Interviewer: The target is a bacterial SnoaL-like protein, or possibly one domain of it: MIRPFNARMKAPLKPAIRNVYADGDTVIVFFDARGIARDGKPYVNTYAWFLDMRDDRIIRASAFFDSVAFNDFWTRVTPSE
The starting antibody Fv, numbered sequentially along each chain, is: VH: EVQLVESGGGLVKPGGSLRLSCAASGFTLSDQYMNWVRQAPGKGLEWVGRIGTKLSDDPTDYAAPVKGRFTISRDDSKNTLYLQMNSLKSEDTAVYYCTTLILDIDGIHILSYWGQGTLVTVSS VL: QSVLTQPPSVSGAPGQRVTISCTGSSSNIGGGNAVYWYQQLPGTAPKLIIYGDKFRASGVPDRFSASKSGPSASLAITGLQAEDEADYYCQSYDSSPDSLYVFGTGTKVTVL

Structure prediction before any mutation:
């Protein structure tokens, strides 16, 4: 997912932290994100990253984000070669 | 390199006004949630307010003691954050800091940046 | 109006362990908001040492550790060194009206 995502970007995703939550070994980063797609249009989303941590390492990552915004970006923009 | 530099502090009488500036370099202010935090001499840190991103239409939040008297704004062309302080009281005497948290997505690091602070003294 | 309560001071000899408590409420730490810890050396801006309750910021030695349980958090410094003499503040989000962030009252760590 990351390489196919980056291949559709003209400018990389820039996050802005709204809040960080934590419970036990899970850190939740809630952030806005904006980047510029290859077609020159912005890609805008809001993410919640659920990071399961062990010994200061991420052992599992899950993400919630707006699938409407993502699918529009994903299907509209052709990846670079 | 990320830097935040506050300026505009000084001596002002109760009821007066003052505008603080926070000049940023190394990142775009309008892409981050920015906070003002103050510290009275010999006292602890106190959150003052926050401005959100340009994309979010610059939402602002203020602590109860300053709400209605202080206004946070930003000049994107100068990459500079402002704190307009009106109706100043002696209890507003403090060093004022601008600060932000930045998520480094590649390494999944949270980085904290603070300026050096600027002193505001409200005294007769 | 919200504040996180910390002891005014703690002290220890070099090499010892000190702990700093931070007590909040259901509107902040107890609501699942992450706890941050800041170190402030005299005459300087605060420096982030812990985020996400217990994760060390870049460059922070592992003799700094932290934990959270319910509305309370704790910072521990083991192997206490002279350079650790500073003020320490906890911080979290707060869901109360006219609040967003709340800091602790601050703890002065003295190295004997």
């Amino acid at each position: 997912m990351i390489r196919p995502f980056n291949a559709r970007m003209k400018a990389p995703l820039k996050p802005a932290i709204r809040n960080v939550y934590a419970d036990g070994d899970t850190v939740i980063v809630f952030f806005d994100a904006r980047g510029i797609a290859r077609d020159g249009k912005p890609y805008v989303n809001t993410y919640a990253w659920f990071l399961d941590m062990r010994d200061d390492r991420i052992i599992r990552a899950s993400a919630f984000f707006d699938s409407v915004a993502f699918n529009d970006f994903w299907t509209r923009v052709t990846p670079s070669e | 390199e990320v830097q935040l530099v506050e300026s505009g502090g000084g001596l002002v009488k109760p009821g007066g006004s003052l505008r603080l500036s926070c000049a940023a370099s190394g990142f775009t202010l309008s892409d981050q949630y920015m906070n003002w935090v103050r510290q009275a001499p010999g006292k602890g840190l106190e959150w003052v307010g926050r401005i959100g991103t340009k994309l979010s239409d610059d939402p602002t939040d203020y602590a109860a003691p300053v709400k209605g008297r202080f206004t946070i704004s930003r000049d994107d062309s100068k990459n500079t954050l402002y704190l307009q302080m009106n109706s100043l009281k002696s209890e507003d005497t403090a060093v004022y800091y601008c600060t932000t948290l930045i998520l480094d997505i590649d390494g999944i690091h949270i980085l904290s940046y603070w300026g050096q602070g600027t002193l505001v003294t409200v005294s007769s | 109006q919200s504040v996180l309560t910390q002891p005014p001071s703690v002290s220890g000899a070099p090499g010892q362990r000190v702990t700093i408590s931070c007590t909040g409420s259901s509107s902040n730490i107890g609501g699942g908001n992450a706890v941050y810890w800041y170190q402030q050396l005299p005459g300087t801006a605060p420096k982030l040492i812990i985020y996400g309750d217990k994760f060390r910021a870049s460059g922070v030695p592992d003799r700094f550790s932290a934990s959270k349980s319910g509305p309370s958090a704790s910072l521990a410094i083991t192997g206490l060194q002279a350079e650790d003499e500073a003020d320490y503040y906890c911080q979290s989000y707060d869901s109360s009206p006219d609040s967003l962030y709340v800091f602790g009252t601050g703890t002065k760590v003295t190295v004997l």

Designer: Every structure and outcome here is predicted, and none is measured.

Interviewer: The first candidate is heavy L55→F/light Y101→I. What changes?

Designer: Heavy L55 rests against target R34 and V44, while light Y101 only grazes target R18. Predicted binding stays level. The phenylalanine trades V44 for target D32 and A33, and the isoleucine makes no lasting contact. The starting design remains the template.

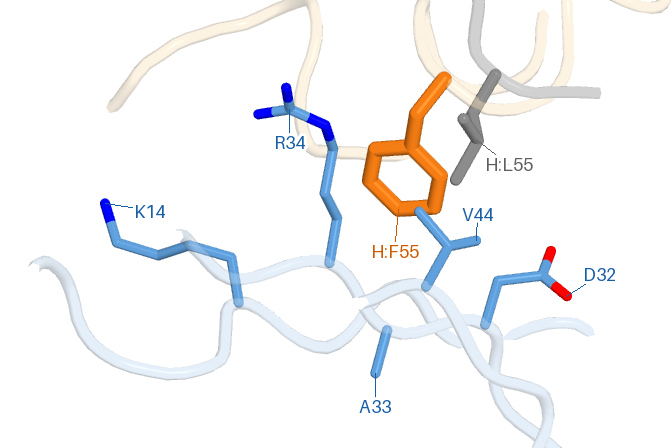
Heavy L55→F near target D32, A33, R34 and V44, with the old side chain gray, the new one orange and target residues blue. Only one of the repeated predictions is pictured each time, with dashes for its possible hydrogen bonds; only those that persist from model to model count as bonds in the text.

Interviewer: What about heavy L103→I/heavy I110→R/light G52→W/light R56→I?

Designer: Heavy L103 touches target P15, I17 and F31, and heavy I110 touches target I17 and V20. Light G52 is barely involved, and light R56 pairs with target D56. The modelled interaction holds steady, so the template stays. The tryptophan covers target V20, V27, V29, L51 and M53, but the salt bridge goes and the heavy chain gives up hydrophobic packing. These effects may cancel.

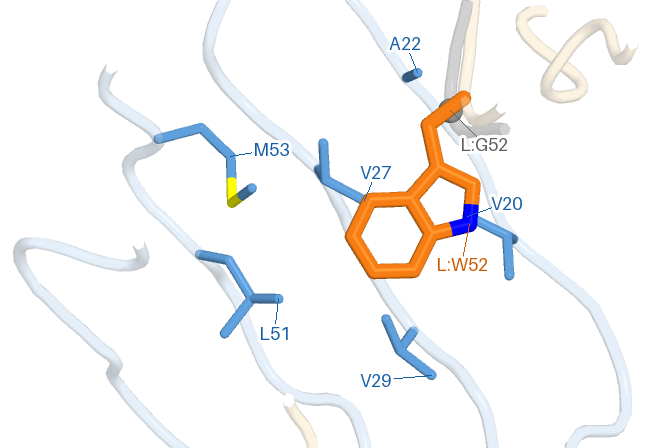
Light G52→W near target V20, V27, V29, L51 and M53.

Interviewer: And heavy Y33→K/light K54→D?

Designer: Heavy Y33 lies along target A16, I17 and R18 and hydrogen-bonds to target D32. Light K54 forms a salt bridge with target D25. This is a predicted loss, and we keep the template. The new lysine finds backbone hydrogen bonds but lacks the ring's packing, while the aspartate probably repels D25.

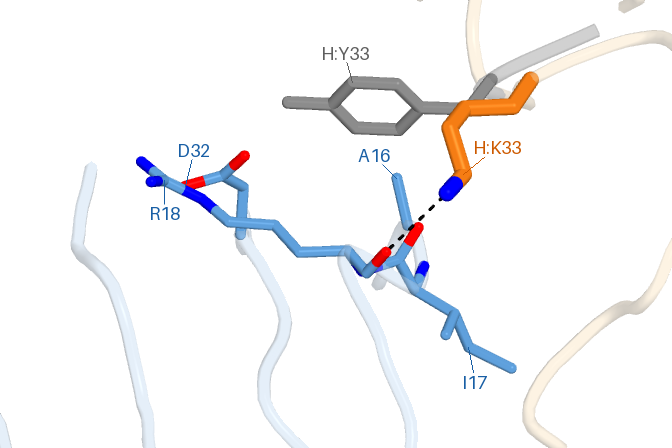
Heavy Y33→K near target A16, I17, R18 and D32.

Interviewer: How does heavy L103→F/light G32→L fare?

Designer: Heavy L103 sits on target P15, I17 and F31, and light G32 shares a backbone hydrogen bond with target A22. The modelled interaction gets stronger, making this the new template. The phenylalanine also reaches target V29 and W49, plausibly filling a hydrophobic patch better. The leucine keeps the backbone bond and adds target D23, so either mutation could contribute.

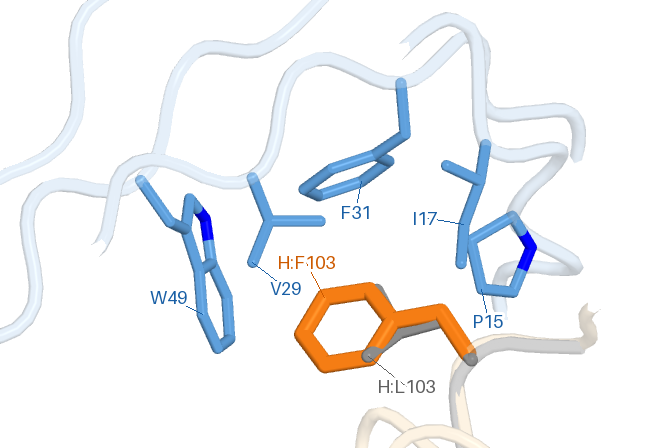
Heavy L103→F near target P15, I17, V29, F31 and W49.

Interviewer: Next is light N33→V/light G52→M.

Designer: Both old residues only brush the target, around V20 and A22. We get a predicted loss and leave the template alone. The valine meets target Y21 and the methionine target V20 and V27, but light A34, light Y36 and heavy I108 all lose packing. The new side chains may displace their neighbors.

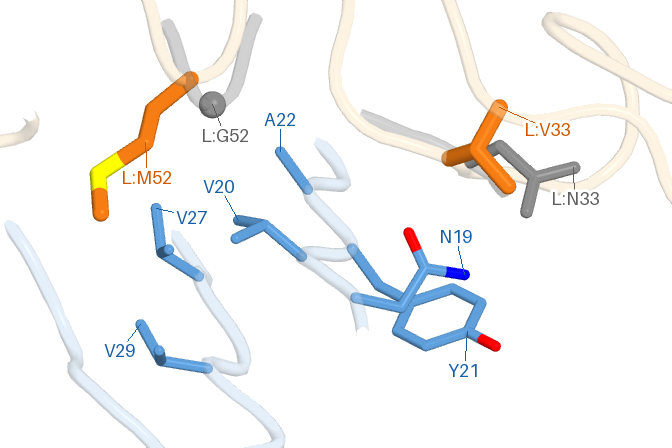
Light G52→M/light N33→V near target N19, V20, Y21, A22 and V27.

Interviewer: What happens with heavy F103→N/heavy I108→V?

Designer: Heavy F103 spans the patch from target P15 to W49, and heavy I108 contacts target W49, L51 and I58. The modelled interaction gets much weaker, and neither mutation stays. The asparagine keeps only P15 and I17, the valine only I58, and heavy I105 slips off target F31 and W49. Smaller or more polar side chains probably leave this greasy surface poorly covered.

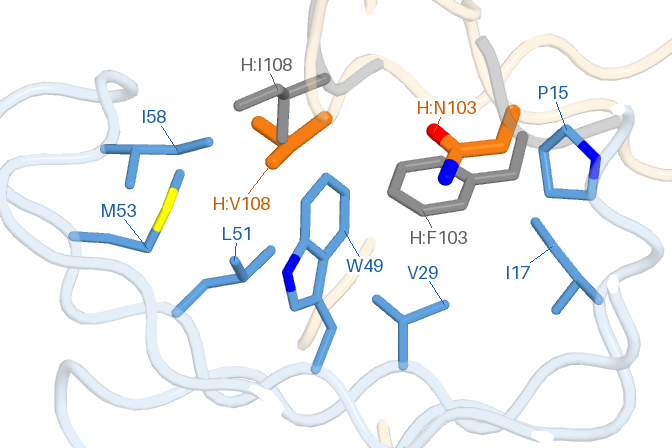
Heavy F103→N/heavy I108→V near target P15, I17, V29, W49, L51 and I58.

Interviewer: And heavy I102→L/light A34→V?

Designer: Heavy I102 skims target I17. Light A34 packs against target V20 and Y21, with a backbone hydrogen bond to V20. A predicted loss leaves the template unchanged. The leucine stays peripheral. The valine adds target A22, but the backbone bonds from light 34 and light L32 both vanish, suggesting that extra bulk pushes this loop off the target strand.

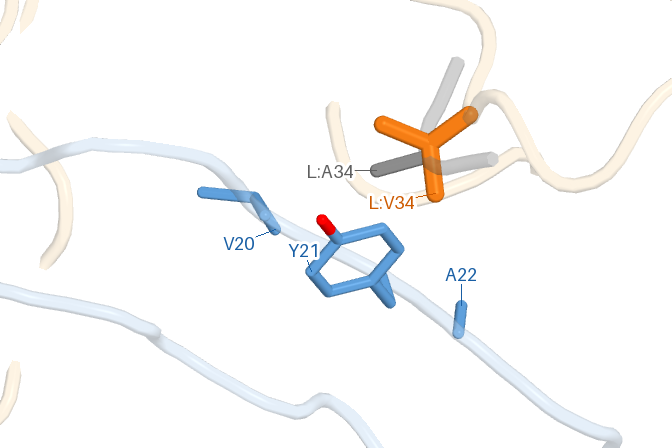
Light A34→V near target V20, Y21 and A22.

Interviewer: What of light A34→F/light Y93→H?

Designer: Light A34 has that backbone bond to target V20, and light Y93 leans on target N19. The modelled interaction weakens, so both mutations are dropped. The histidine adds V20 and the phenylalanine still touches V20 and target Y21, but the backbone bond is gone. Crowding is again a likely cause.

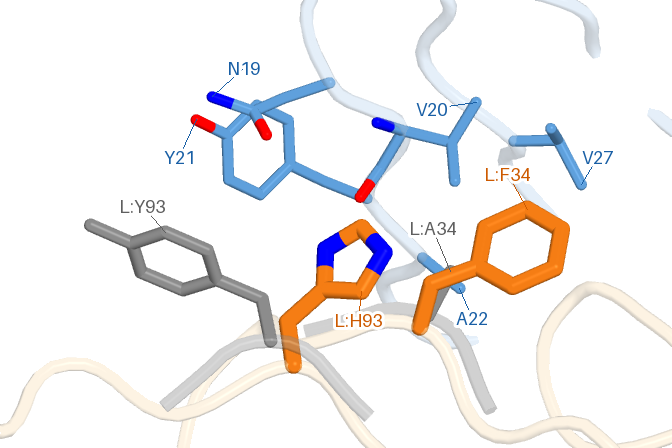
Light A34→F/light Y93→H near target N19, V20, Y21 and A22.

Interviewer: Now take heavy L55→I/heavy F103→L/heavy I110→F/light G52→Q.

Designer: Heavy L55 touches target R34 and V44, heavy F103 covers the hydrophobic patch, heavy I110 meets target I17, and light G52 hardly touches anything. The result is a predicted loss, and the template stands. The isoleucine loses R34, and target V29 passes from heavy 103 to the new phenylalanine. The glutamine reaches target V20 and V27, while light Y36 and light D53 lose their packing. No single cause stands out.

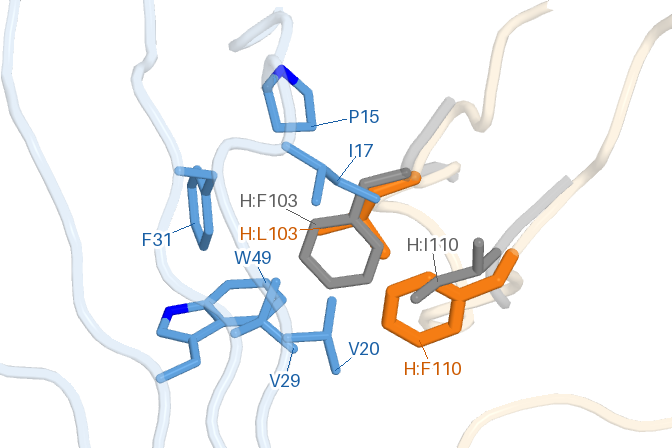
Heavy F103→L/heavy I110→F near target P15, I17, V29, F31 and W49.

Interviewer: How about heavy D31→S/light L32→Y/light A34→T/light R56→A?

Designer: Heavy D31 sits loosely by target K14. Light L32 and light A34 bond to the backbone of target A22 and V20, and light R56 pairs with target D56. The modelled interaction gets weaker, so nothing carries forward. Both strand bonds disappear, and the salt bridge gives way to a backbone hydrogen bond. Those lost polar contacts probably explain it.

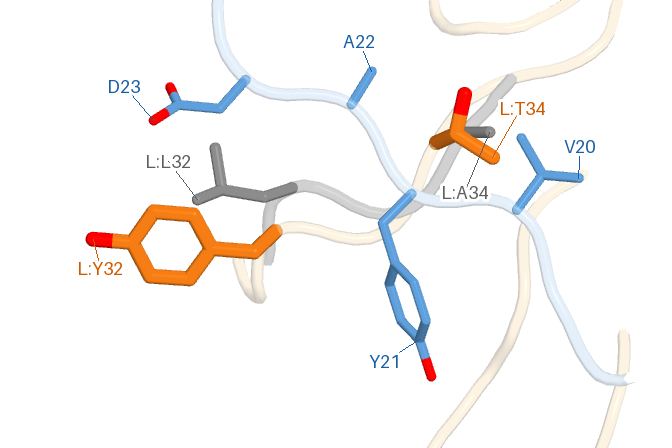
Light A34→T/light L32→Y near target V20, Y21, A22 and D23.

Interviewer: And heavy D31→R/heavy Q32→F?

Designer: Heavy D31 is marginal here, whereas heavy Q32 hydrogen-bonds to the backbone of target P15. The predicted loss is large, and we retain the template. The arginine lands near target R34, where like charges should repel. The phenylalanine touches target A16 but cannot replace the amide's hydrogen bond.

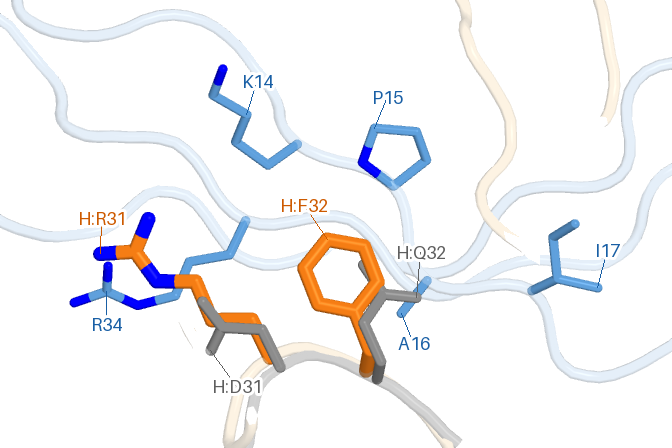
Heavy D31→R/heavy Q32→F near target K14, P15, A16 and R34.

Interviewer: What does heavy I105→L/light Y93→R do?

Designer: Heavy I105 contacts target F31 and W49, and light Y93 contacts target N19. This brings a predicted gain and becomes the template. The leucine keeps both aromatic partners and adds target L13 and P15, while the arginine stays on N19. Leucine's different branching may fit better, though the two mutations are not separated.

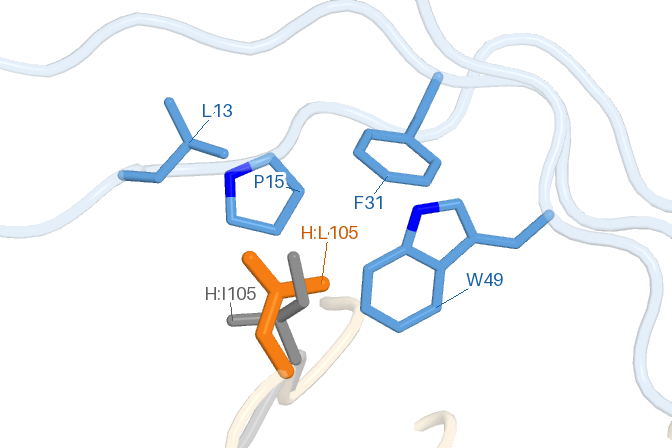
Heavy I105→L near target L13, P15, F31 and W49.

Interviewer: Then there is heavy F103→L/light L32→G/light D53→N/light R93→Y.

Designer: Heavy F103 lies on the hydrophobic patch, light L32 and light D53 meet target A22, and light R93 meets target N19. The modelled interaction is weaker, and the template holds. The leucine misses target V29, the glycine and asparagine barely reach A22, and light A34 loses its backbone bond. New hydrogen bonds to target V20, from the tyrosine and light Y36, apparently fail to compensate.

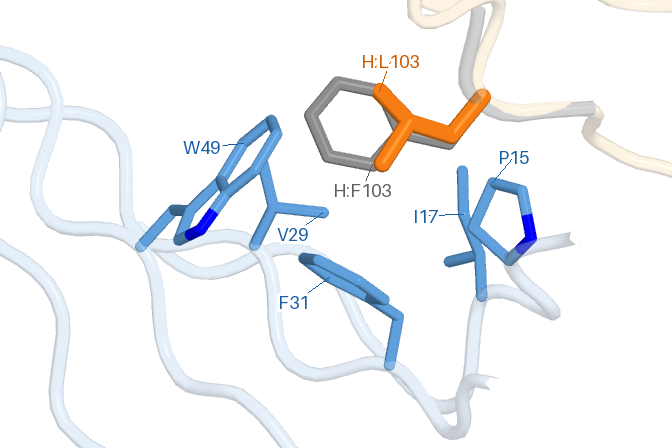
Heavy F103→L near target P15, I17, V29, F31 and W49.

Interviewer: What about heavy I110→M/light L32→T?

Designer: Heavy I110 packs against target I17 and V20. Light L32 bonds to target A22 and touches target D23. It comes out as a predicted loss, so neither is kept. The methionine adds target V29, but the threonine loses D23, and light K68 loses its hydrogen bond to A22. The light-chain losses may outweigh the extra packing.

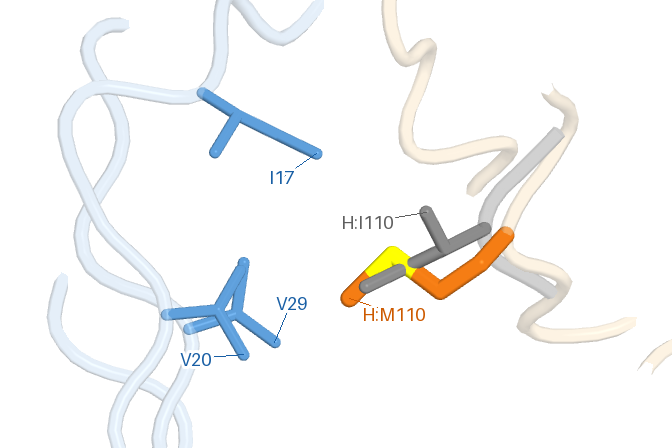
Heavy I110→M near target I17, V20 and V29.

Interviewer: And heavy Y33→W/heavy S56→N/light Y51→S/light R56→Y?

Designer: Heavy Y33 contacts target A16, I17, R18 and D32. Heavy S56 and light Y51 just graze target D32 and M53, respectively, and light R56 forms its salt bridge with target D56. The modelled interaction gets stronger, giving a new template. The asparagine takes over the hydrogen bond to D32, the tyrosine rests on D56, and light K54 and light F55 gain target M53 and L51. That may offset the lost salt bridge, but the tryptophan and serine contribute little contact, so the explanation is incomplete.

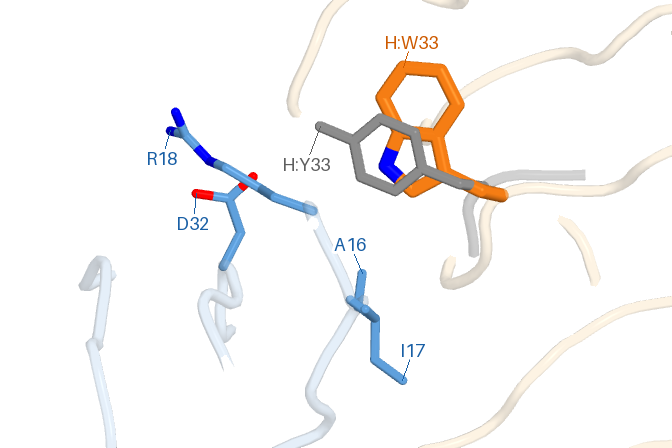
Heavy Y33→W near target A16, I17, R18 and D32.

Interviewer: How does heavy F103→S/light Y56→G fare?

Designer: Heavy F103 covers the hydrophobic patch, and light Y56 lies against target D56. A large predicted loss keeps the template in place. The serine retains only target I17, the glycine has no stable partner, and heavy L105 loses target W49. Removing the central ring probably loosens the packing around it too.

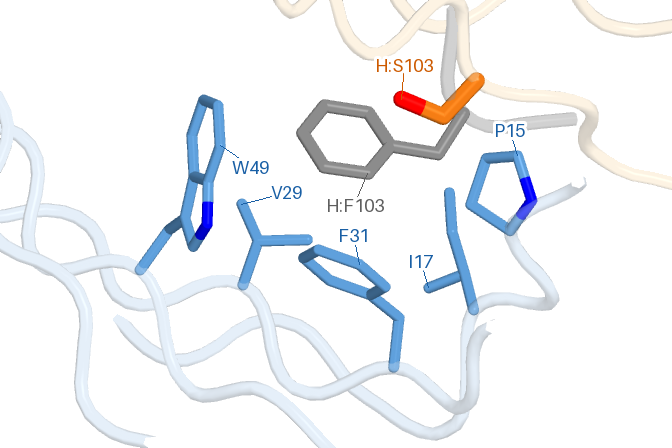
Heavy F103→S near target P15, I17, V29, F31 and W49.

Interviewer: And heavy N56→S/heavy F103→L?

Designer: Heavy N56 hydrogen-bonds to target D32, and heavy F103 extends as far as target W49. The modelled interaction gets weaker, so the template survives. The serine loses the bond and the leucine loses W49, each probably for lack of reach.

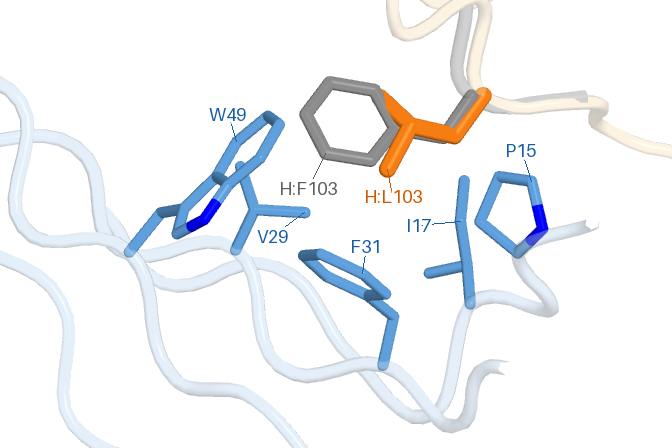
Heavy F103→L near target P15, I17, V29, F31 and W49.

Interviewer: Which design is best overall?

Designer: The one carrying heavy Y33→W/heavy S56→N/heavy L103→F/heavy I105→L/light G32→L/light Y51→S/light R56→Y/light Y93→R. It has a confidently modelled interface and a large predicted gain over the start: VH: EVQLVESGGGLVKPGGSLRLSCAASGFTLSDQWMNWVRQAPGKGLEWVGRIGTKLNDDPTDYAAPVKGRFTISRDDSKNTLYLQMNSLKSEDTAVYYCTTLIFDLDGIHILSYWGQGTLVTVSS VL: QSVLTQPPSVSGAPGQRVTISCTGSSSNIGGLNAVYWYQQLPGTAPKLIISGDKFYASGVPDRFSASKSGPSASLAITGLQAEDEADYYCQSRDSSPDSLYVFGTGTKVTVL

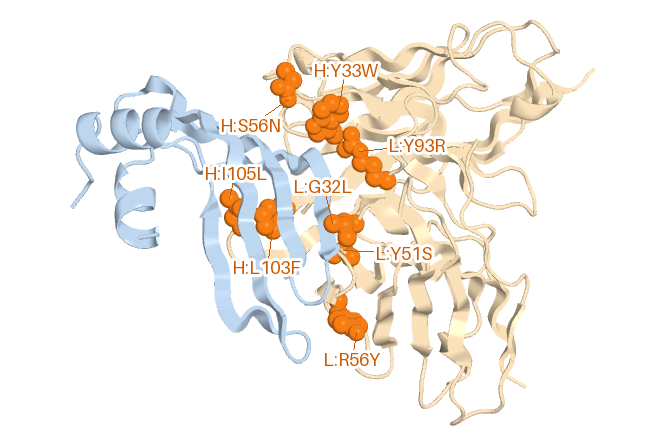
The final complex, with the target pale blue, the binder pale orange and side chains that differ from the start as orange spheres.

Interviewer: What does this target want from a binder?

Designer: The predictions favor full hydrophobic coverage of its strands. That means phenylalanine at heavy 103 over target P15, I17, V29, F31 and W49, flanked by heavy L105, heavy I108 and heavy I110, with light F55 on target V27, L51, M53 and I58. They also favor backbone bonds from light L32 and a small light A34 to target A22 and V20. Around these, amides at heavy 32 and heavy 56 hydrogen-bond to target P15 and D32, and light K54 pairs with target D25.

Predicted losses accompany shrinking heavy 103 from phenylalanine, enlarging light 34, and placing negative charge by target D25 or positive charge by target R34. Since the mutations always come in groups, each of these preferences is an inference.